# One Binder, One Target: Reading the Changes

The target is a tyrosine specific protein phosphatases domain-containing protein from Spirochaetota.

Target sequence: MNFCFVYEELLSASSQPGASERLETYLSLYRENGIKVLISLHKVIKLPDKFKKYFTVYNIPLSENEVPSIEQIDKIVKTAVKHLKKKESVNINCASGIERSGIILVAVLMRFLNKSYHDALKMVSEHRYGVESREIENLLVEYEKLNIEKVKNKV

Starting binder: VSRSDVKSFAFNVKVFAEDLGNPEEAKQLLYDPLTRADPELARALERLVAIASDPSSSPEEIERAKEEVVAAARRAMREARRELRRRARQ

Computed backbone of the complex, before any changes:
Amino acid sequence: MNFCFVYEELLSASSQPGASERLETYLSLYRENGIKVLISLHKVIKLPDKFKKYFTVYNIPLSENEVPSIEQIDKIVKTAVKHLKKKESVNINCASGIERSGIILVAVLMRFLNKSYHDALKMVSEHRYGVESREIENLLVEYEKLNIEKVKNKV
Amino acid sequence: VSRSDVKSFAFNVKVFAEDLGNPEEAKQLLYDPLTRADPELARALERLVAIASDPSSSPEEIERAKEEVVAAARRAMREARRELRRRARQ
């Protein structure tokens, strides 16, 4: 559950599908909502192979108990932004769809829309529970600086 | 309330209606933009959270409260879709 579009119908988060009976419900609802790309952050459980028939599926795990590195965030963000530039709807999912997915949603909006951490966090918070910590804020403010410099210097 | 907000809510209501019914999922629906715009829906969700959190509640009381939430949610989505169509004509 916890499905939420945070930017048009192109960027969303949710919990990962759980029990087998809910797999068909999630598959159907993802398709009905135009989702094309699923990026799963679960470190152990992967989406069933039948999802690959309908979606481009990535498994890029993050630990739920650790602050992600800039490198881990950048890998996931680059993957999401690649598809967003093609107008392919991306869903970020983890176990609950709250903490890890929330971090990535903010980071994707920062990169894709060239927004500050605070502006991107505000966009996400209009649609779902925001989870904040000083460690995550410090990390994403650092990522913001790297993104701004890369865009201005390389484009 | 945007079109994508209605779609997000419809996703979660469908999953909720398929027998998830736990208080944490109901609490998350309370923060949804559609719920914030609809006092009747907010009240139905608050009743479900209260009933489901009370250890003395019967399974039948919980199920009736869930049905009331689903009915209120469907009405709220119809109203939001009607308003979105009205704005598109202007």

Every structure and every outcome below is computed by a structure prediction model, and none has been checked by experiment.

## V1M and L20E

Q: The starting design is the first template. What happens when V1, in the loop at the binder's start, becomes M, and L20, in the loop after helix 1, becomes E?

A: This variant is predicted to be beneficial, and it becomes the template. The contacts don't explain why: neither position touches the target steadily before or after. L20E does swap a greasy side chain for a charged one, which may suit a loop exposed to water, but the two changes are not separated.

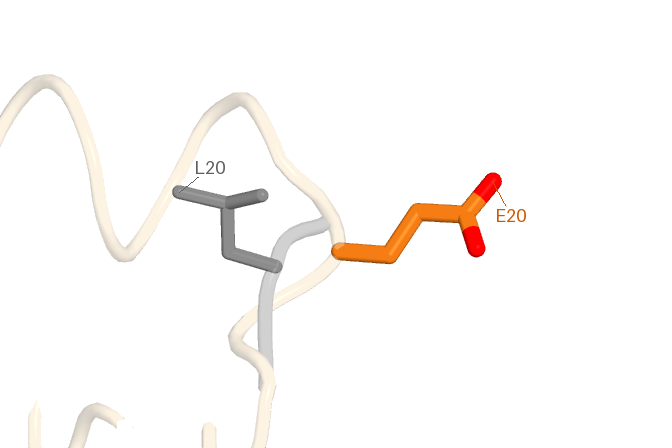
Close-up of L20E with the old side chain gray and the new one orange; target residues would be blue, but none is close enough to be drawn. Dashes in these pictures mark polar contacts in a single prediction; only those that persist from model to model count as bonds in the text.

## K7H and F11L

Q: Both residues sit on helix 1. Binder K7 lies against target F5 and E9 and forms a salt bridge with E9; binder F11 nestles among target F3, Y26, L29 and Y30. What do H7 and L11 do?

A: The variant is predicted to bind much more weakly, so the template stays. The model no longer places the binder reliably, so the new contacts can't be read. A likely reason is that H is mostly uncharged and L lacks an aromatic ring, though the pair can't be split.

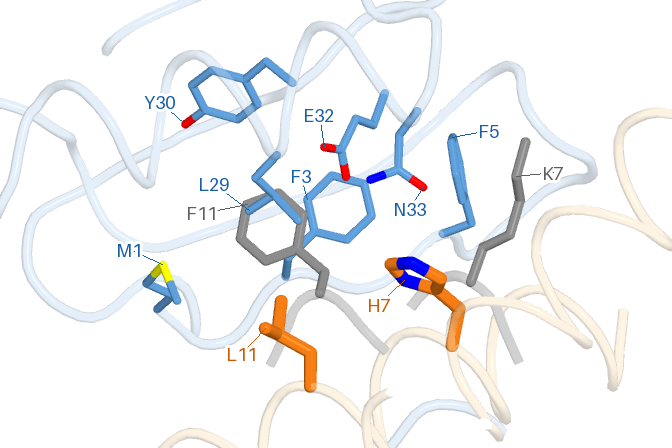
Close-up of K7H and F11L near target F3, F5, L29, Y30 and N33.

## S8V and N12S

Q: On helix 1, the side chain of binder S8 touches target F3 and hydrogen-bonds to the backbone of F5. Binder N12 touches target M1 and F3, and its side chain hydrogen-bonds to the backbone of N2 and F3. Can V8 and S12 replace them?

A: The variant comes out far behind in the prediction, and the template is unchanged. No trustworthy pose remains. V cannot form the side-chain hydrogen bond that S8 makes, which may matter here; S12 is still polar but shorter than N. Their shares of the loss are unknown.

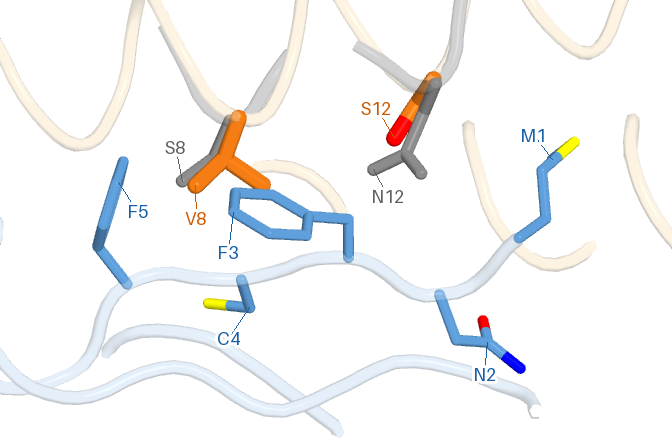
Close-up of S8V and N12S, laid onto the earlier pose, near target M1, N2, F3 and F5.

## F11K, N12H and K14E

Q: Three helix 1 residues change together. Binder F11 and N12 hold the contacts already described, while K14 rests on target L29. What follows from K11, H12 and E14?

A: It is predicted to be strongly deleterious, and the template carries on as before. The binder again has no dependable placement. K11 puts a charge where an aromatic ring sat among mostly greasy and aromatic target residues, a plausible cause, but three simultaneous changes leave the blame open.

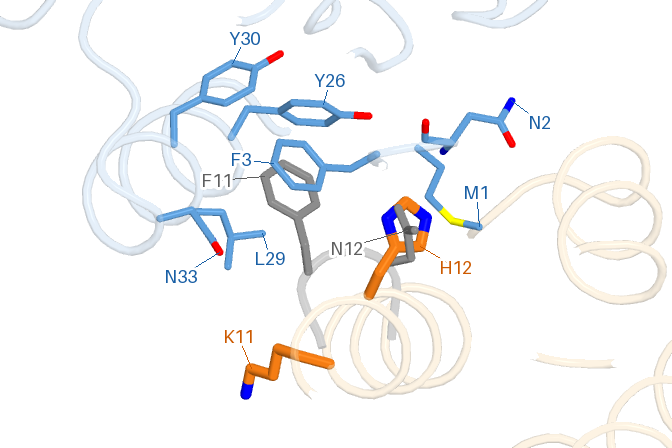
Close-up of F11K and N12H, laid onto the earlier pose, near target M1, F3, Y26, L29 and Y30.

## S4A, F11K and Q28R

Q: Binder S4, on helix 1, touches target F5. Binder Q28, on helix 2, lies against target M1 and N2. What if they become A and R, with F11 again becoming K?

A: The prediction puts this variant far behind, so the template is kept. Its pose is too uncertain to show what the new side chains do. Swapping the ring of F11 for a charged chain is again a reasonable suspect, but the trial doesn't isolate it from S4A or Q28R.

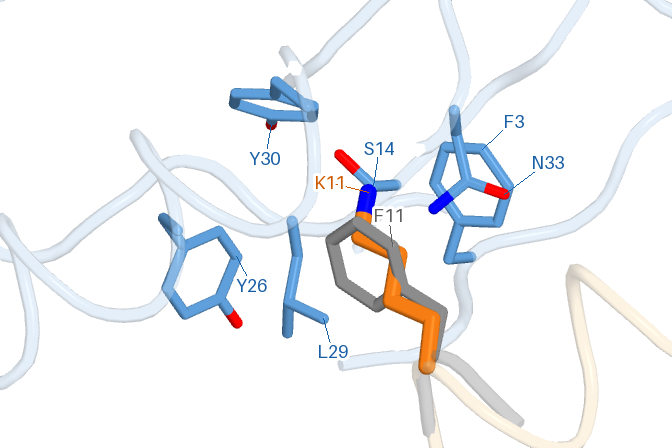
Close-up of F11K, laid onto the earlier pose, near target F3, Y26, L29, Y30 and N33.

## S4L and E67Q

Q: Now binder S4 becomes L instead, while E67, on helix 5 and away from the target, becomes Q. Does a larger greasy side chain at position 4 matter?

A: The variant is predicted to bind more tightly and becomes the template. Where S4 touched only target F5, L4 reaches F5, E8 and E9. The extra greasy surface probably helps against F5. Binder R81 also gains a salt bridge with target E32, and E67Q has no target contact, so full credit can't be assigned.

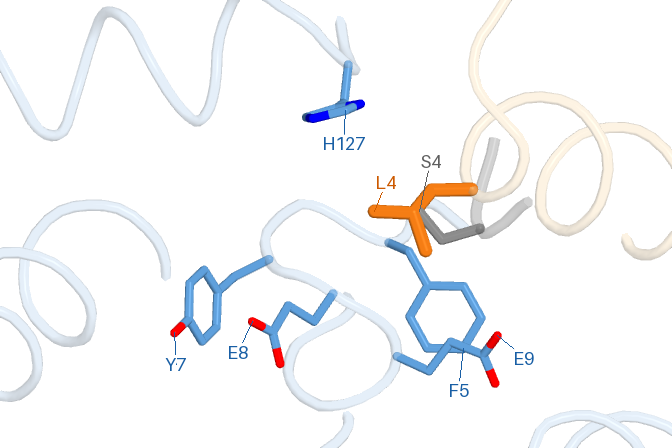
Close-up of S4L near target F5, E8, E9 and H127.

## L4F and F16W

Q: Both positions are on helix 1. L4 of the binder covers target F5, E8 and E9, and binder F16 only grazes target M1. Would bigger aromatic side chains, F4 and W16, do better?

A: The variant comes out behind in the prediction, and the template holds. F4 keeps the same three neighbours, W16 makes fuller contact with target M1, and binder P33 gains H127. Yet binder E25 loses M1 and R81 loses its salt bridge with E32. Perhaps the added bulk disturbs the fit elsewhere; which change is responsible is unclear.

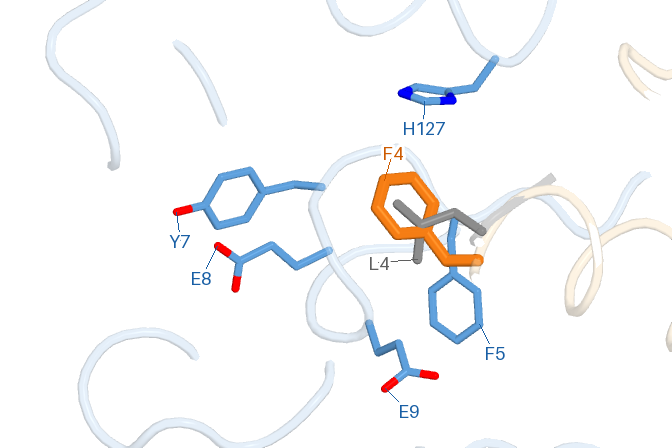
Close-up of L4F near target F5, E8, E9 and H127.

## R3E, M77A and E79K

Q: Binder R3, at the start of helix 1, forms a salt bridge with target E9. M77 and E79, on helix 5, have no steady target contact. What do E3, A77 and K79 bring?

A: This variant is predicted to be deleterious, leaving the template in place. E3 loses the salt bridge, as expected when a negative side chain faces negative E9. Binder K14 gains a salt bridge with target E32 while R81 loses its own. The helix 5 changes may also contribute.

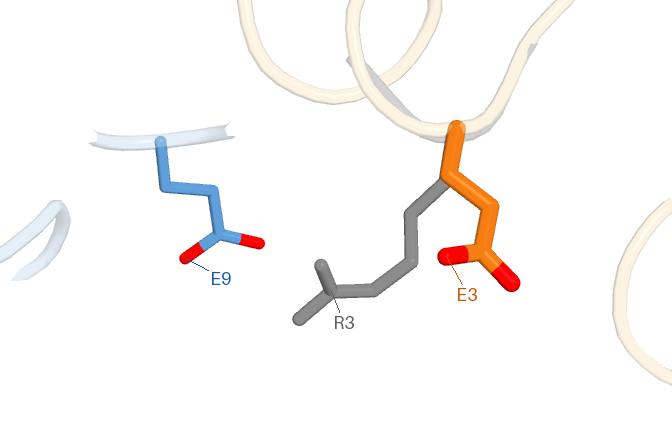
Close-up of R3E near target E9.

## L4S and F11K

Q: What if binder L4 returns to S, and F11 becomes K in the same variant?

A: It is predicted to bind far more weakly, and the template is retained. No reliable pose survives. Both changes remove greasy surface facing the target, which likely hurts, but the pair doesn't show how much each one costs.

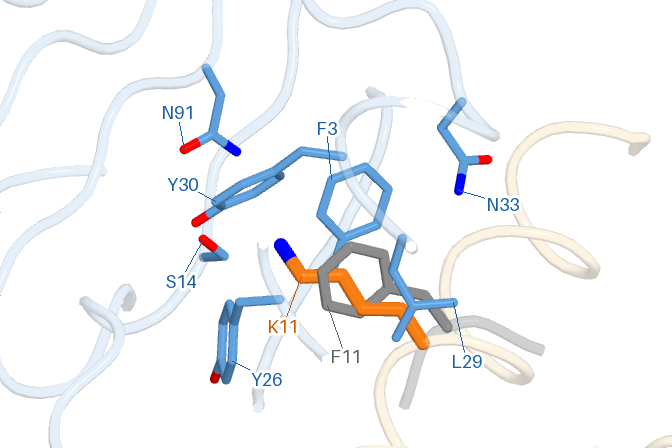
Close-up of F11K, laid onto the earlier pose, near target F3, Y26, L29, Y30 and N33.

## N12E and E25N

Q: Binder N12 touches target M1, N2 and F3 and keeps its hydrogen bonds to the backbone of N2 and F3. Binder E25, on helix 2, touches M1 and forms a salt bridge with target R22. Do E12 and N25 serve as well?

A: The variant is predicted to be strongly deleterious, so the template doesn't move. The modelled placement is no longer dependable. N25 has no charge to pair with R22, a probable cost, while the effect of E12 can't be told apart from it.

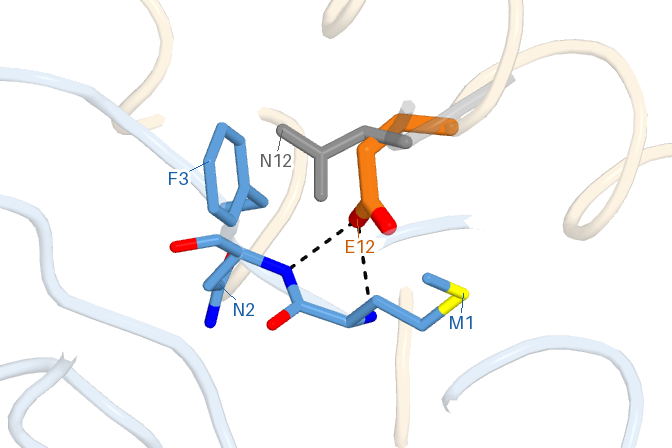
Close-up of N12E near target M1, N2 and F3.

## D19P, Y31D and V49I

Q: Binder D19, in the loop after helix 1, touches target R22. Y31 on helix 2 and V49 on helix 4 have no steady target contact in this template. What do P19, D31 and I49 do?

A: The variant comes out ahead in the prediction and becomes the template. P19 gives up the R22 contact, and R81 loses its salt bridge with target E32. In return, binder K14 pairs with E32, the backbone of V15 hydrogen-bonds to R22, and the side chain of Q28 hydrogen-bonds to the backbone of N2. These gains fit the result, but no single change can claim them.

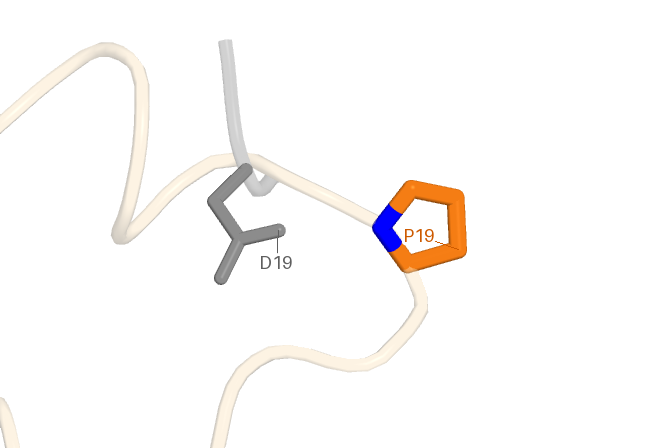
Close-up of D19P, with the old binder laid onto the new pose and no target residue close enough to be drawn.

## F16V and G21Q

Q: Binder F16, on helix 1, rests on target M1; G21, in the following loop, comes only marginally near target R22. What if they become V and Q?

A: The variant is predicted to bind much more weakly, and the template stands. The binder shifts, neither new side chain keeps a steady contact, and Q28 loses its contact and hydrogen bond with N2. V is smaller than F, which may leave M1 poorly covered, though G21Q could share the blame.

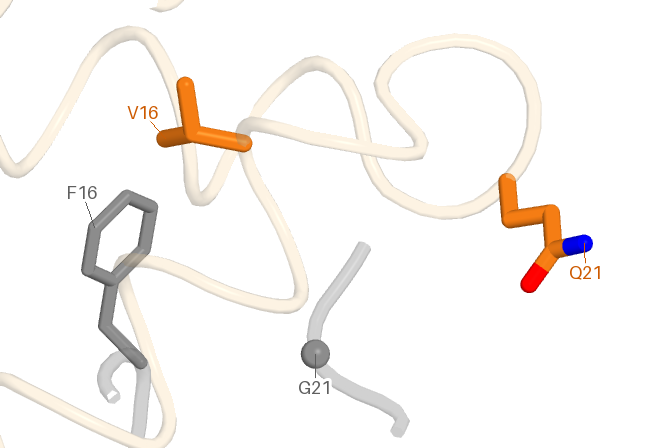
Close-up of F16V and G21Q, with the old binder laid onto the new pose and no target residue close enough to be drawn.

## L4R and F11L

Q: Target E8 and E9 are negative, so might R at binder position 4 suit them, with F11 becoming L alongside?

A: The prediction places this variant far behind, and the template remains. R4 touches target F5, V6 and E8, but not E9. L11 keeps F3 and L29 and meets N33, but loses Y26 and Y30, plausibly because it is smaller than F. Binder K7 gains N33, while N12, F16 and E25 all lose M1. The two changes remain entangled.

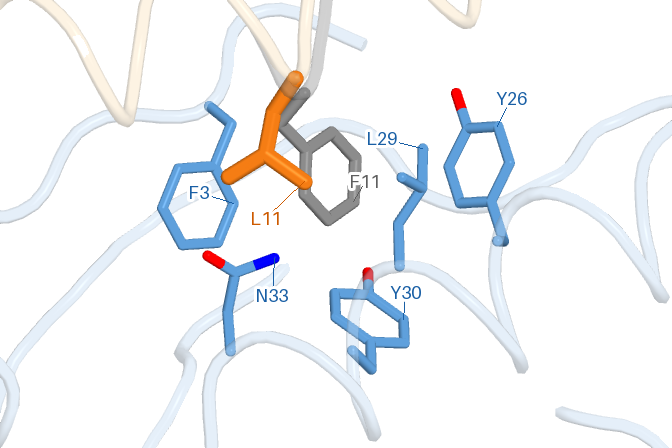
Close-up of F11L near target F3, Y26, L29, Y30 and N33.

## K7F and K14R

Q: Binder K7 bridges to target E9, and K14 touches L29 and bridges to E32. What happens with an aromatic F7 and a still-positive R14?

A: It is predicted to be strongly deleterious, so the template is kept. The pose can't be trusted. F7 can't form a salt bridge with E9, a likely loss; R14 keeps its positive charge, but its effect isn't tested separately.

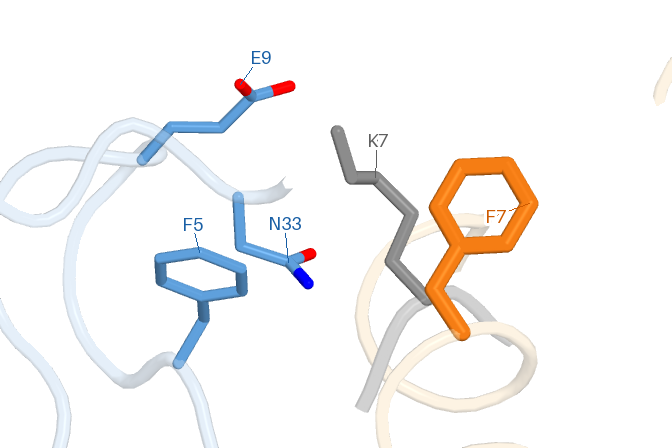
Close-up of K7F, laid onto the earlier pose, near target F5, E9 and N33.

## K7N and Q28Y

Q: Could N7 stand in for binder K7, and Y28 for Q28, which touches target M1 and N2 and hydrogen-bonds to the backbone of N2?

A: The variant falls far behind in the prediction, with no change to the template. Its placement is unreliable. N7 is polar but uncharged, so the salt bridge with E9 is probably missed; Y28 is bulkier than Q, and its part is unresolved.

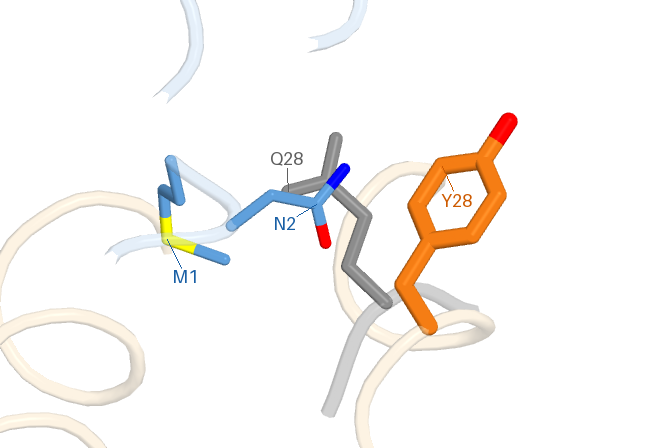
Close-up of Q28Y, laid onto the earlier pose, near target M1 and N2.

## K7V and S8Q

Q: These neighbours on helix 1 face target E9, F5 and F3. What if K7 becomes greasy V and S8 becomes the longer, still polar Q?

A: The variant is predicted to bind far more weakly, and the template persists. The model finds no firm pose. V7 lacks the charge to pair with E9, while Q8 may be too large for the place S8 fills; the trial can't weigh one against the other.

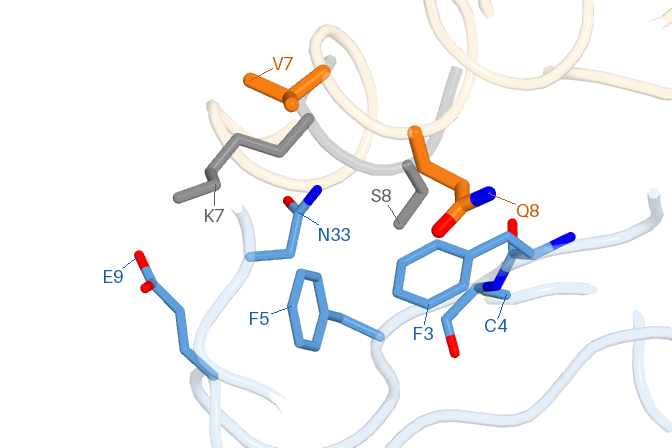
Close-up of K7V and S8Q, laid onto the earlier pose, near target F3, F5, E9 and N33.

## E25K and L29M

Q: On helix 2, binder E25 touches target M1 and bridges to R22, and L29 also touches M1. What do K25 and M29 do?

A: This variant is predicted to be strongly deleterious, and the template is unchanged. No dependable pose is left. K25 would set positive against positive R22, a likely penalty; L29M is a milder swap, but its share is unknown.

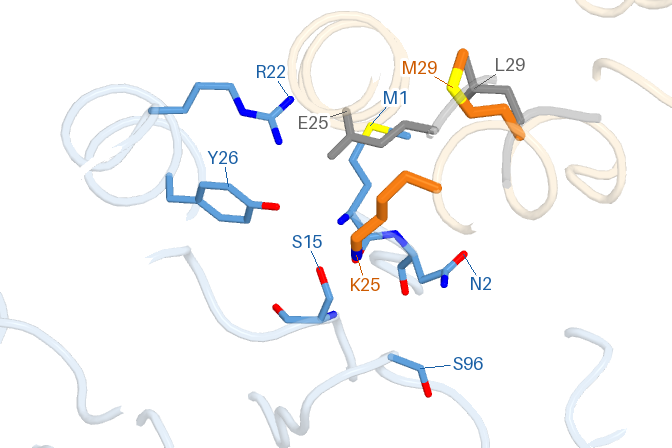
Close-up of E25K and L29M, laid onto the earlier pose, near target M1, N2 and R22.

## The final design

The best design overall is the template set by D19P, Y31D and V49I, which also carries V1M, L20E, S4L and E67Q. It is predicted to bind far more tightly than the starting design.

Final binder: MSRLDVKSFAFNVKVFAEPEGNPEEAKQLLDDPLTRADPELARALERLIAIASDPSSSPEEIERAKQEVVAAARRAMREARRELRRRARQ

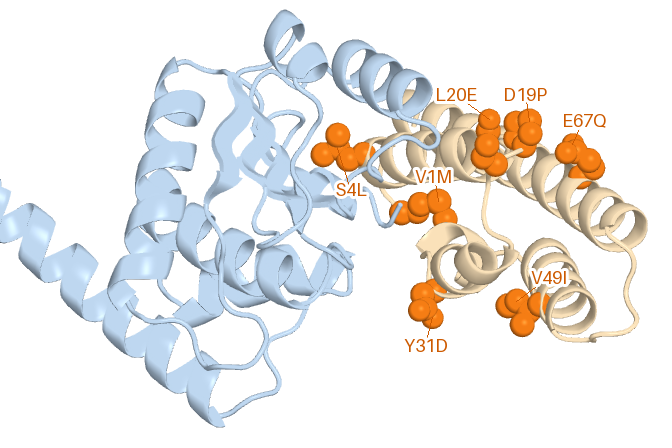
The whole final complex, with the target pale blue, the binder pale orange and the side chains that differ from the start shown as orange spheres.

## What this target wants from a binder

The predictions favor a binder whose helix 1 carries most of the interface, with helix 2 covering the target's first residues. At position 11, keep the aromatic F among target F3, Y26, L29 and Y30: every variant with L or K there falls far behind, always alongside other changes. At position 4, L is favored over S; F, tried with F16W, is no improvement, and R does poorly beside F11L.

Keep positive charge facing the target's acidic residues: R3 and K7 near E9, and K14 near E32. H, F, N and V at position 7 all fail in the predictions, though never alone. Keep negative E25 opposite R22.

Small, polar S8 and N12 suit the backbone of target N2, F3 and F5, and no replacement tried there holds up. Around M1, the predictions favor keeping F16, Q28 and L29, though none was tested alone. Avoid putting charge in place of F11, or reversing charge at positions 3 and 25. Changes away from the interface can accompany gains, but the contacts don't show why.